Client: A lone tryptophan sits on a long, largely greasy helix of my target, a FlgD Ig-like domain-containing protein from the Cyanobacteriota/Melainabacteria group.

The target sequence: MRFLGQILYNRAMRKISWLLTIFLAVSVINYPNPVSPSTGQVVTFEYTADTTREAFLYIYDMSAKLFLKKSVALAGGTTSHTSWNGYSDYNQLVSNGLYLYQIISPGGQRLGRGKIWVINQ

The starting minibinder: NNLSPEEQKREKLKKKLRKLLNDLMDEFWDEMKEKGIKFGPKATKEDKKKSDKILMRLLYKYVKRYGVDIEDFDNFLDELLDEYGIKIPQ

Modelled complex:
């Protein structure tokens, strides 16, 4: 029935709108980019959020190999920072190339994402 | 590993619905930025009308693309709101 289906879509949209409000002002940038970990450069992630919440930073390469999983705190109303020194969880300097990152809520929602170009000098 | 066949189907569905929602939200924010439409406290009434239209269109698009039941997605959204402690005003 068209009427009942429309009700479900309207309800879902309203719920998504509330979720969007929760994640509204989450923004993230990463610098320097490109980055040279071999010369001591560190990737800084600068992010803001409207409300305080926990999240996770994931960094992986183009083949989806995970290099970092790190808890981060989104401090509402302020700019916060976290970093990555370019070393894997096995304490090895990562190879040159493109790395992707995501900031993910505990419920699995993607809050932010970006790219890191690693060019070791 | 100890999940029943029904629990495995449930988890696969949840994974699909999470991906659906992430893709929908990514495209929503991209379109909002492209069109200069504000969301939240800074949004005008016109911004709200535009964002609602965009959101409804994307909802139909992604529900169709992923081939999921709107009721399953609506229930998934309830679970997500509960996890974040969000109570929607009546």
């Amino acid at each position: 029935m068209r009427f009942l289906g429309q009700i479900l879509y309207n309800r879902a949209m309203r719920k998504i709108s509330w979720l969007l409000t929760i994640f509204l002002a989450v923004s993230v940038i990463n610098y320097p980019n490109p980055v040279s970990p071999s010369t001591g450069q560190v990737v800084t992630f600068e992010y803001t959020a409207d409300t305080t919440r926990e999240a996770f930073l994931y960094i992986y390469d183009m083949s989806a190999k995970l290099f970092l999983k790190k808890s981060v705190a989104l401090a509402g109303g302020t700019t916060s920072h976290t970093s990555w020194n370019g070393y894997s969880d096995y304490n090895q300097l990562v190879s040159n190339g493109l790395y992707l990152y995501q900031i993910i809520s505990p419920g699995g929602q993607r809050l932010g994402r970006g790219k890191i170009w690693v060019i070791n000098q | 590993n100890n999940l029943s066949p029904e629990e495995q189907k449930r988890e696969k569905l949840k994974k699909k619905l999470r991906k659906l929602l992430n893709d929908l939200m990514d495209e929503f924010w991209d379109e909002m930025k492209e069109k200069g439409i504000k969301f939240g406290p800074k949004a005008t009434k016109e911004d709200k009308k535009k964002s609602d239209k965009i959101l409804m269109r994307l909802l139909y698009k992604y529900v169709k693309r992923y081939g999921v039941d709107i009721e399953d997605f609506d229930n998934f959204l309830d679970e997500l709101l509960d996890e974040y402690g969000i109570k929607i005003p009546q």

Consultant: All structures and binding effects here are computational judgments, not measurements. The binder's three helices surround that target helix, covering its Tyr9, Met13, Ile16 and Leu20, while the binder's tail lies against target Trp18. Binder helix 1 also makes polar contacts with the target strand running from Gly108 to Arg113. Each candidate puts replacements into the best binder so far, the template.

Client: Alanine in place of Leu81: keep or toss?

Consultant: Either; predicted binding is unaffected. This helix 3 leucine rests on target Lys15 and Leu19, and alanine is too short to hold those contacts. They appear dispensable, but with no gain, the template stays.

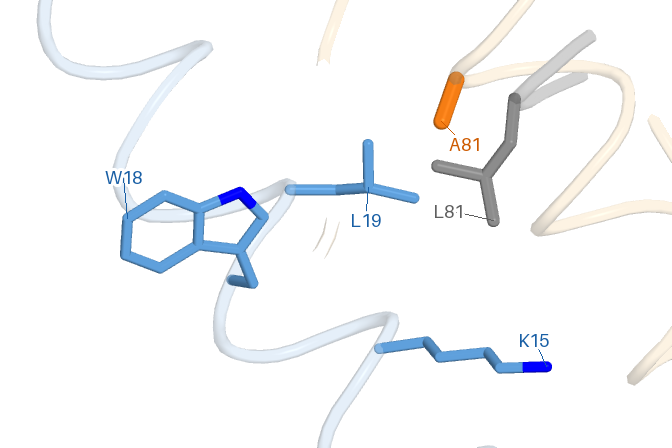
Alanine in place of Leu81 near target Lys15, Trp18 and Leu19, with the old side chain gray, the new one orange and target residues blue. The close-ups each come from a single predicted structure, whose polar contacts are dashed; the text goes by what most predictions agree on, which may be fewer bonds.

Client: Is binding better with asparagine in place of Arg18?

Consultant: Not better; it is computed to be unchanged. On helix 1, arginine leans on target Gly108, whereas asparagine hydrogen-bonds to that residue's backbone and to target Gln109. Binder Asn22 loses its own bond to Gln109, so the exchange may cancel out. The template keeps arginine.

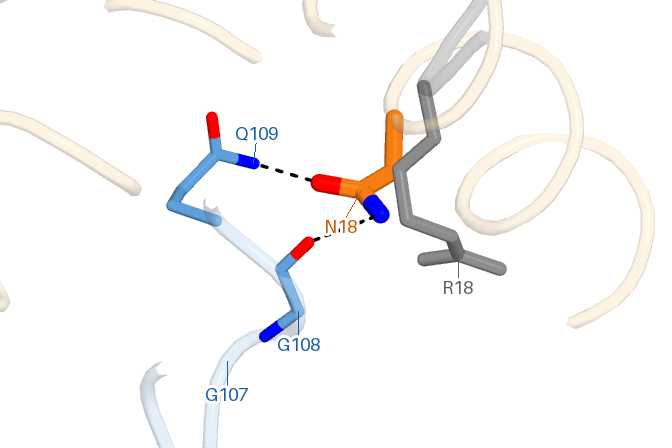
Asparagine in place of Arg18, beside target Gly107, Gly108 and Gln109.

Client: Is the candidate with lysine in place of Pro41 a stronger binder?

Consultant: No, it is predicted to bind about as well. This loop proline only grazes target Leu24, and lysine finds no lasting partner, so it isn't adopted.

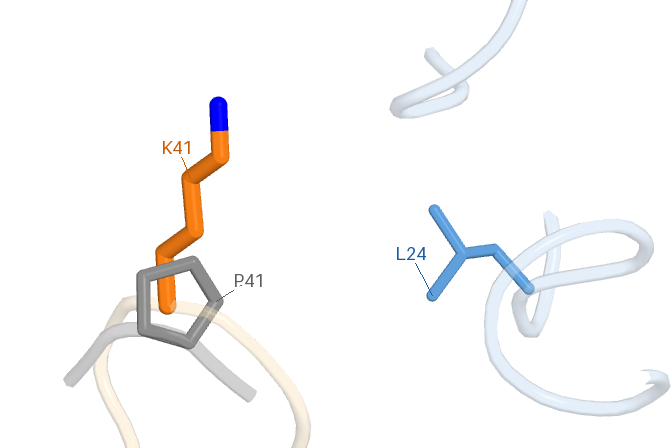
Lysine in place of Pro41, near target Leu24.

Client: Is binding preserved, improved or reduced with glutamine in place of Asp30?

Consultant: Preserved, in the prediction. The helix 1 aspartate only brushes target Arg113, so removing its charge probably costs little. Glutamine forms no stable contact, and the template stands.

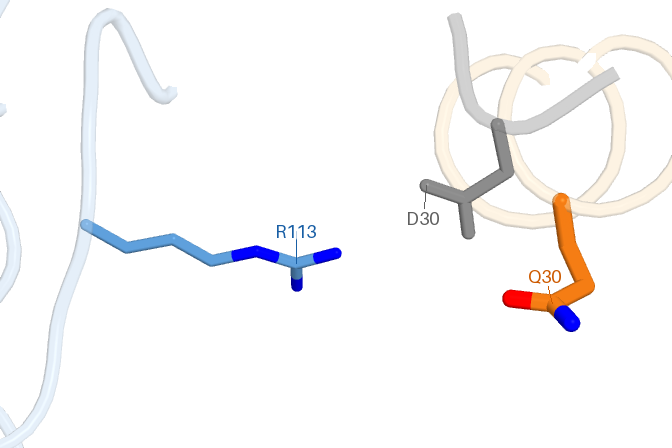
Glutamine in place of Asp30, near target Arg113.

Client: How does recognition change with tryptophan in place of both Phe39 and Leu55, plus phenylalanine in place of Leu81?

Consultant: Predicted recognition worsens sharply, and the candidate is dropped. In the template, loop residue Phe39 covers target Leu20 and Leu24, Leu81 meets target Lys15 and Leu19, and Leu55, on helix 2, nestles among target Met13, Ile16, Ser17 and Leu20. All three side chains grow, so crowding is plausible, but no reliable bound structure emerges to identify a culprit.

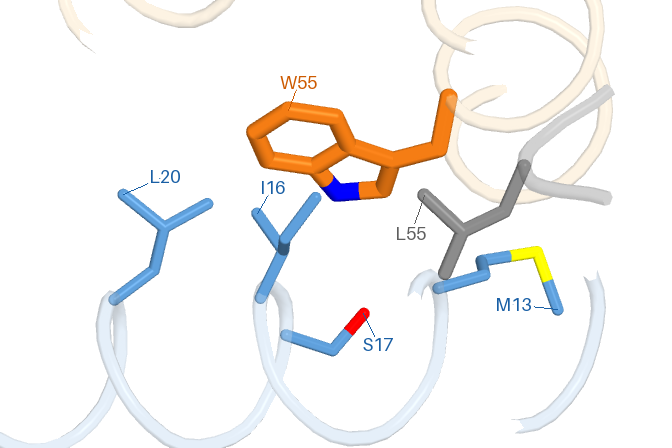
Tryptophan in place of Leu55, with target Met13, Ile16, Ser17 and Leu20.

Client: Phenylalanine in place of Leu55, alone: keep or toss?

Consultant: Toss; predicted binding is far worse. This single replacement leaves the binder without a trustworthy placement on the target. I infer that the niche between target Met13 and Leu20 fits a branched leucine but cannot take a broad, rigid ring.

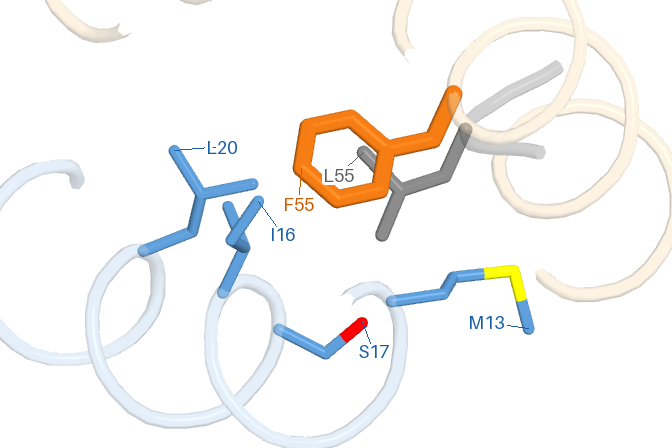
Phenylalanine in place of Leu55, with target Met13, Ile16, Ser17 and Leu20.

Client: Is binding better with tyrosine in place of both Leu55 and Phe73, and phenylalanine in place of Tyr60?

Consultant: No, it is predicted to be much worse, so the template stays. Binder Tyr60 normally lies against target Tyr9, and Phe73 against target Ile16; their replacements cannot be placed with confidence. Another ring at position 55 could suffice to explain the loss, though the other two may contribute.

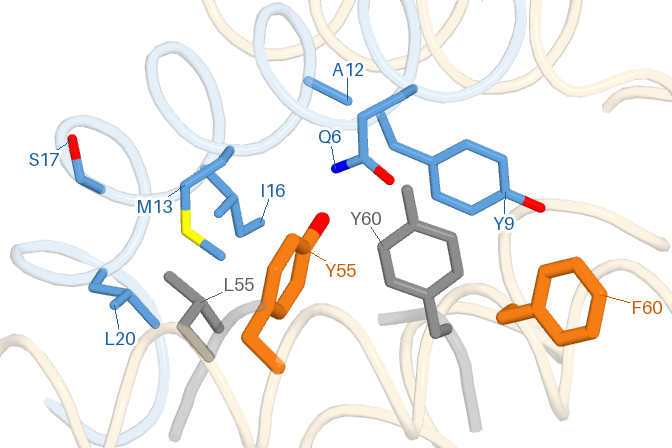
Tyrosine in place of Leu55 and phenylalanine in place of Tyr60, with target residues including Tyr9, Met13, Ile16 and Leu20.

Client: Does proline in place of Asp52 make a stronger binder?

Consultant: No, expected binding is about the same. Proline settles against target Met13, which the helix 2 aspartate only skims, but binder Arg18 and Asp23 lose contacts with the target strand. The extra nonpolar contact brings no net gain and isn't carried forward.

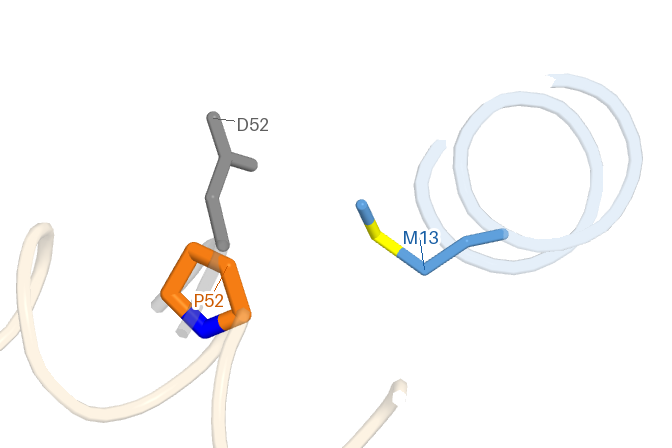
Proline in place of Asp52, beside target Met13.

Client: Take tyrosine in place of Phe28, histidine in place of Glu83 and leucine in place of Tyr84. Is binding preserved, improved or reduced?

Consultant: Preserved, as modelled. Position 28 still puts a ring on target Leu20. On helix 3, histidine gives up only a marginal touch on target Gly107, while leucine still covers target Phe23 but cannot hydrogen-bond to target Ser105. The retained packing may be enough. The template is unchanged.

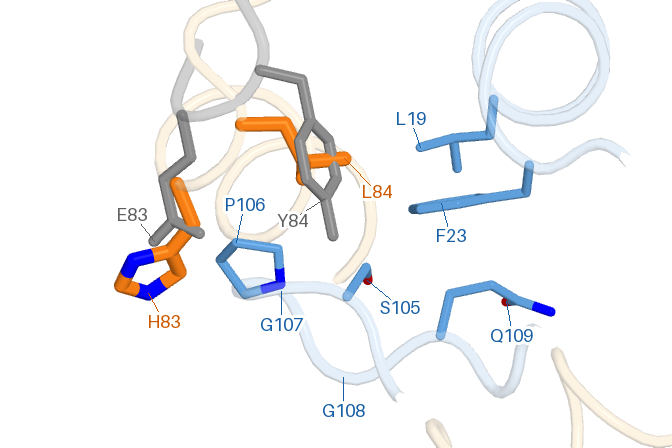
Leucine in place of Tyr84 and histidine in place of Glu83, with target residues including Phe23, Ser105 and Gly107.

Client: How does tyrosine in place of Asp23 alter recognition?

Consultant: Computed recognition is unchanged. Helix 1 loses a salt bridge to target Arg110, and tyrosine holds no contact there. Binder Asp26 also pairs with that arginine, which may cushion the loss. Aspartate stays.

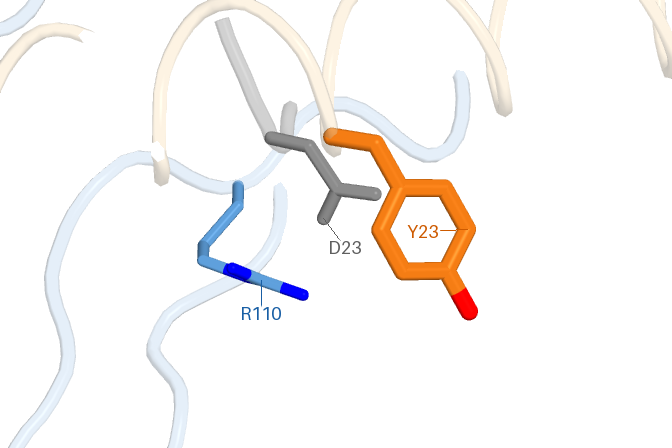
Tyrosine in place of Asp23, near target Arg110.

Client: Asparagine in place of Arg18, valine in place of Met25 and alanine in place of Leu81: keep or toss?

Consultant: Keep; predicted binding improves, and this becomes the template. Asn18 again hydrogen-bonds to target Gly108 and Gln109. On helix 1, methionine spans target Leu19, Leu20 and Gln109, while compact valine holds just Leu20. Ala81 hardly reaches target Leu19, but binder Leu77 now covers it. Smaller side chains may let the helices seat differently. Asparagine and alanine are each neutral alone, so the gain could come from valine or from the combination.

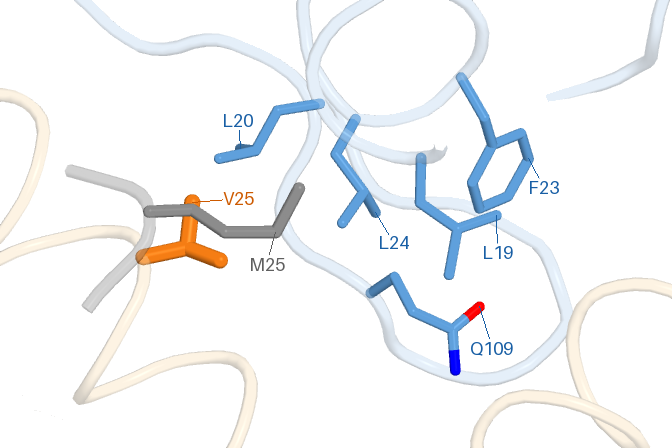
Valine in place of Met25, with target Leu19, Leu20, Phe23, Leu24 and Gln109.

Client: Is binding better with alanine in place of Lys19?

Consultant: Not better; the prediction is unchanged. Neither side chain engages the target from this helix 1 position, and lysine remains.

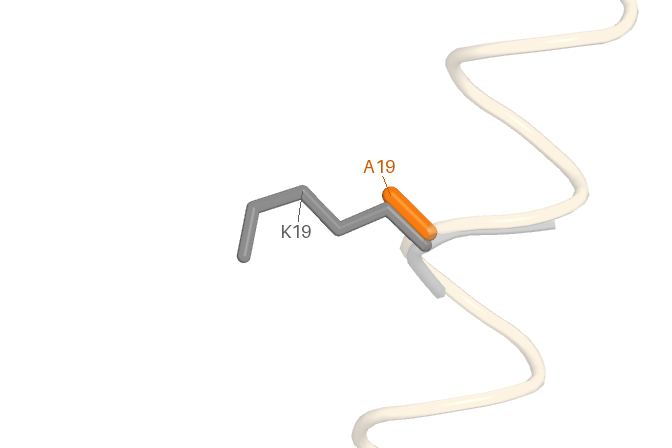
Alanine in place of Lys19, with no target residue close enough to draw.

Client: Is the candidate with lysine in place of Trp29 a stronger binder?

Consultant: Yes, it is predicted to be stronger, and becomes the template. The helix 1 tryptophan lies on target Leu20 and Ala25; lysine instead meets target Leu24, presumably through its hydrocarbon stem, with no salt bridge. Binder Leu21 and Val25 now reach target Phe23, and binder Phe39 regains target Leu24, although Leu77 lets go of target Leu19. Removing the bulky ring may help its neighbours fit.

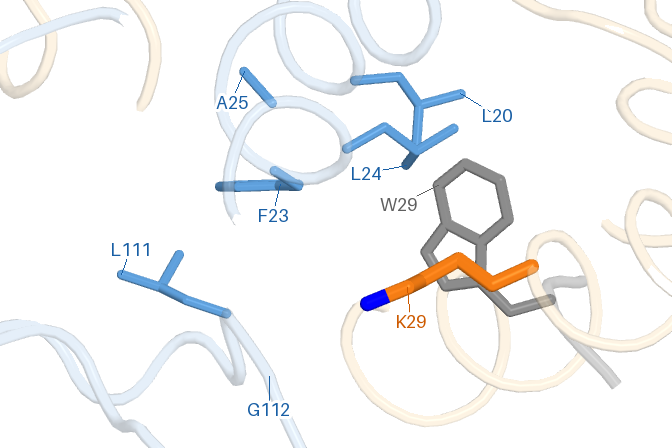
Lysine in place of Trp29, with target residues including Leu20, Phe23, Leu24 and Ala25.

Client: Is binding preserved, improved or reduced with glutamate in place of Lys9?

Consultant: Preserved, by prediction. This early helix 1 position has no lasting target contact with either charge, so the template stands.

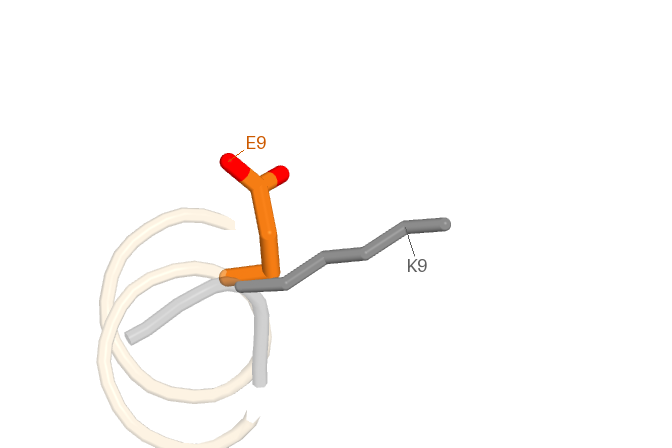
Glutamate in place of Lys9, with no target residue close enough to draw.

Client: What happens to recognition with arginine in place of Asn18, serine in place of Lys87 and proline in place of Ile88?

Consultant: Modelled recognition worsens greatly, so none is kept. Arginine trades hydrogen bonds with target Gly108 and Gln109 for one to the target's Gly107 backbone. In the tail, serine just brushes target Trp18, and proline retains that tryptophan but loses isoleucine's contact with target Lys15. Binder Leu80 also leaves target Leu19 and Gln109. Arginine and asparagine perform alike in the starting design, so position 18 cannot simply take the blame.

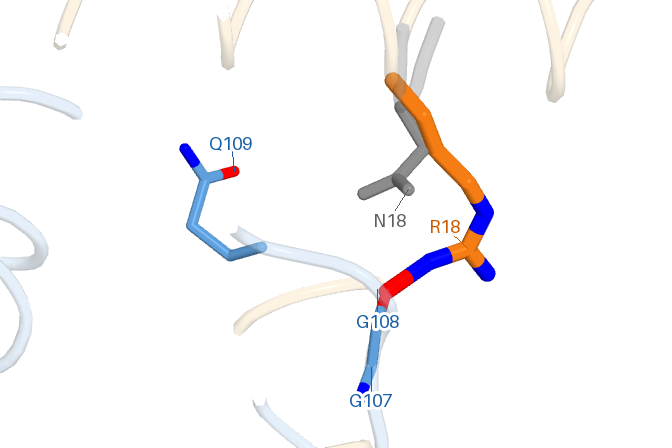
Arginine in place of Asn18, beside target Gly107, Gly108 and Gln109.

Client: Methionine in place of Lys29, valine in place of Ile70 and arginine in place of Tyr84: keep or toss?

Consultant: Toss; predicted binding falls steeply. In this template, Tyr84 bridges the target's helix and strands, touching Ile22, Phe23 and Arg53 and hydrogen-bonding to Ser105 and Gln109. Arginine retains only Phe23. Methionine shifts position 29 from target Leu24 to Ala25, while valine, on helix 3, still meets target Leu8 and Tyr9. Losing the tyrosine bridge is a plausible cause, but it isn't isolated.

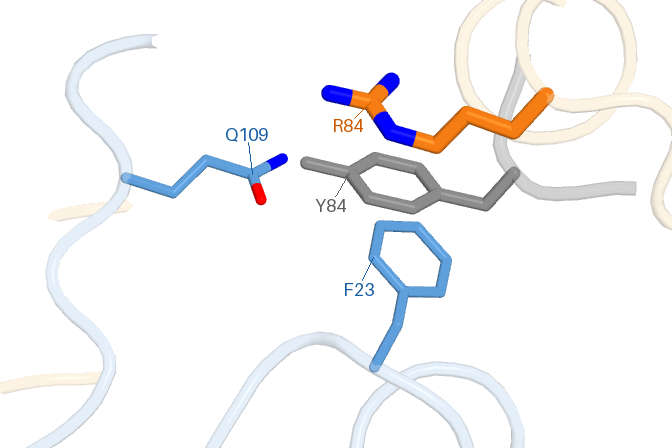
Arginine in place of Tyr84 near target Phe23 and Gln109, with the old binder laid onto the new pose.

Client: Which design is best overall?

Consultant: The one carrying Asn18, Val25, Lys29 and Ala81. It is predicted to bind far better than the start, with a confidently modelled interface.

Its sequence: NNLSPEEQKREKLKKKLNKLLNDLVDEFKDEMKEKGIKFGPKATKEDKKKSDKILMRLLYKYVKRYGVDIEDFDNFLDELADEYGIKIPQ

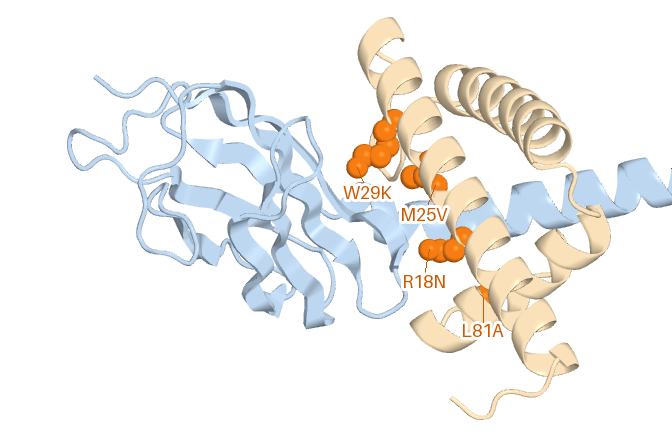
The final complex, with the target pale blue, the binder pale orange and side chains that differ from the start as orange spheres.

Client: So what does this target want from a binder?

Consultant: The predictions favor a snug nonpolar lining around its helix: binder Leu55, with Phe28, Phe39, Met56, Leu59 and Leu77, and Ile86 and Ile88 against target Trp18. Along the target strand, they favor hydrogen bonds from binder Asn18 and Asn22, with Tyr84 bridging helix and strands. Binder Asp26 complements target Arg110 and Arg113, while Asp74 and Asp78 meet target Lys15. Many of these roles rest on modelled contacts alone.

Less bulk is favored at position 29, and at 18, 25 and 81 together. Single replacements at peripheral positions make little predicted difference. Avoid aromatic rings at position 55, and be wary of arginine at 84 or proline at 88, though each fares badly only in a combination that leaves its own effect unknown.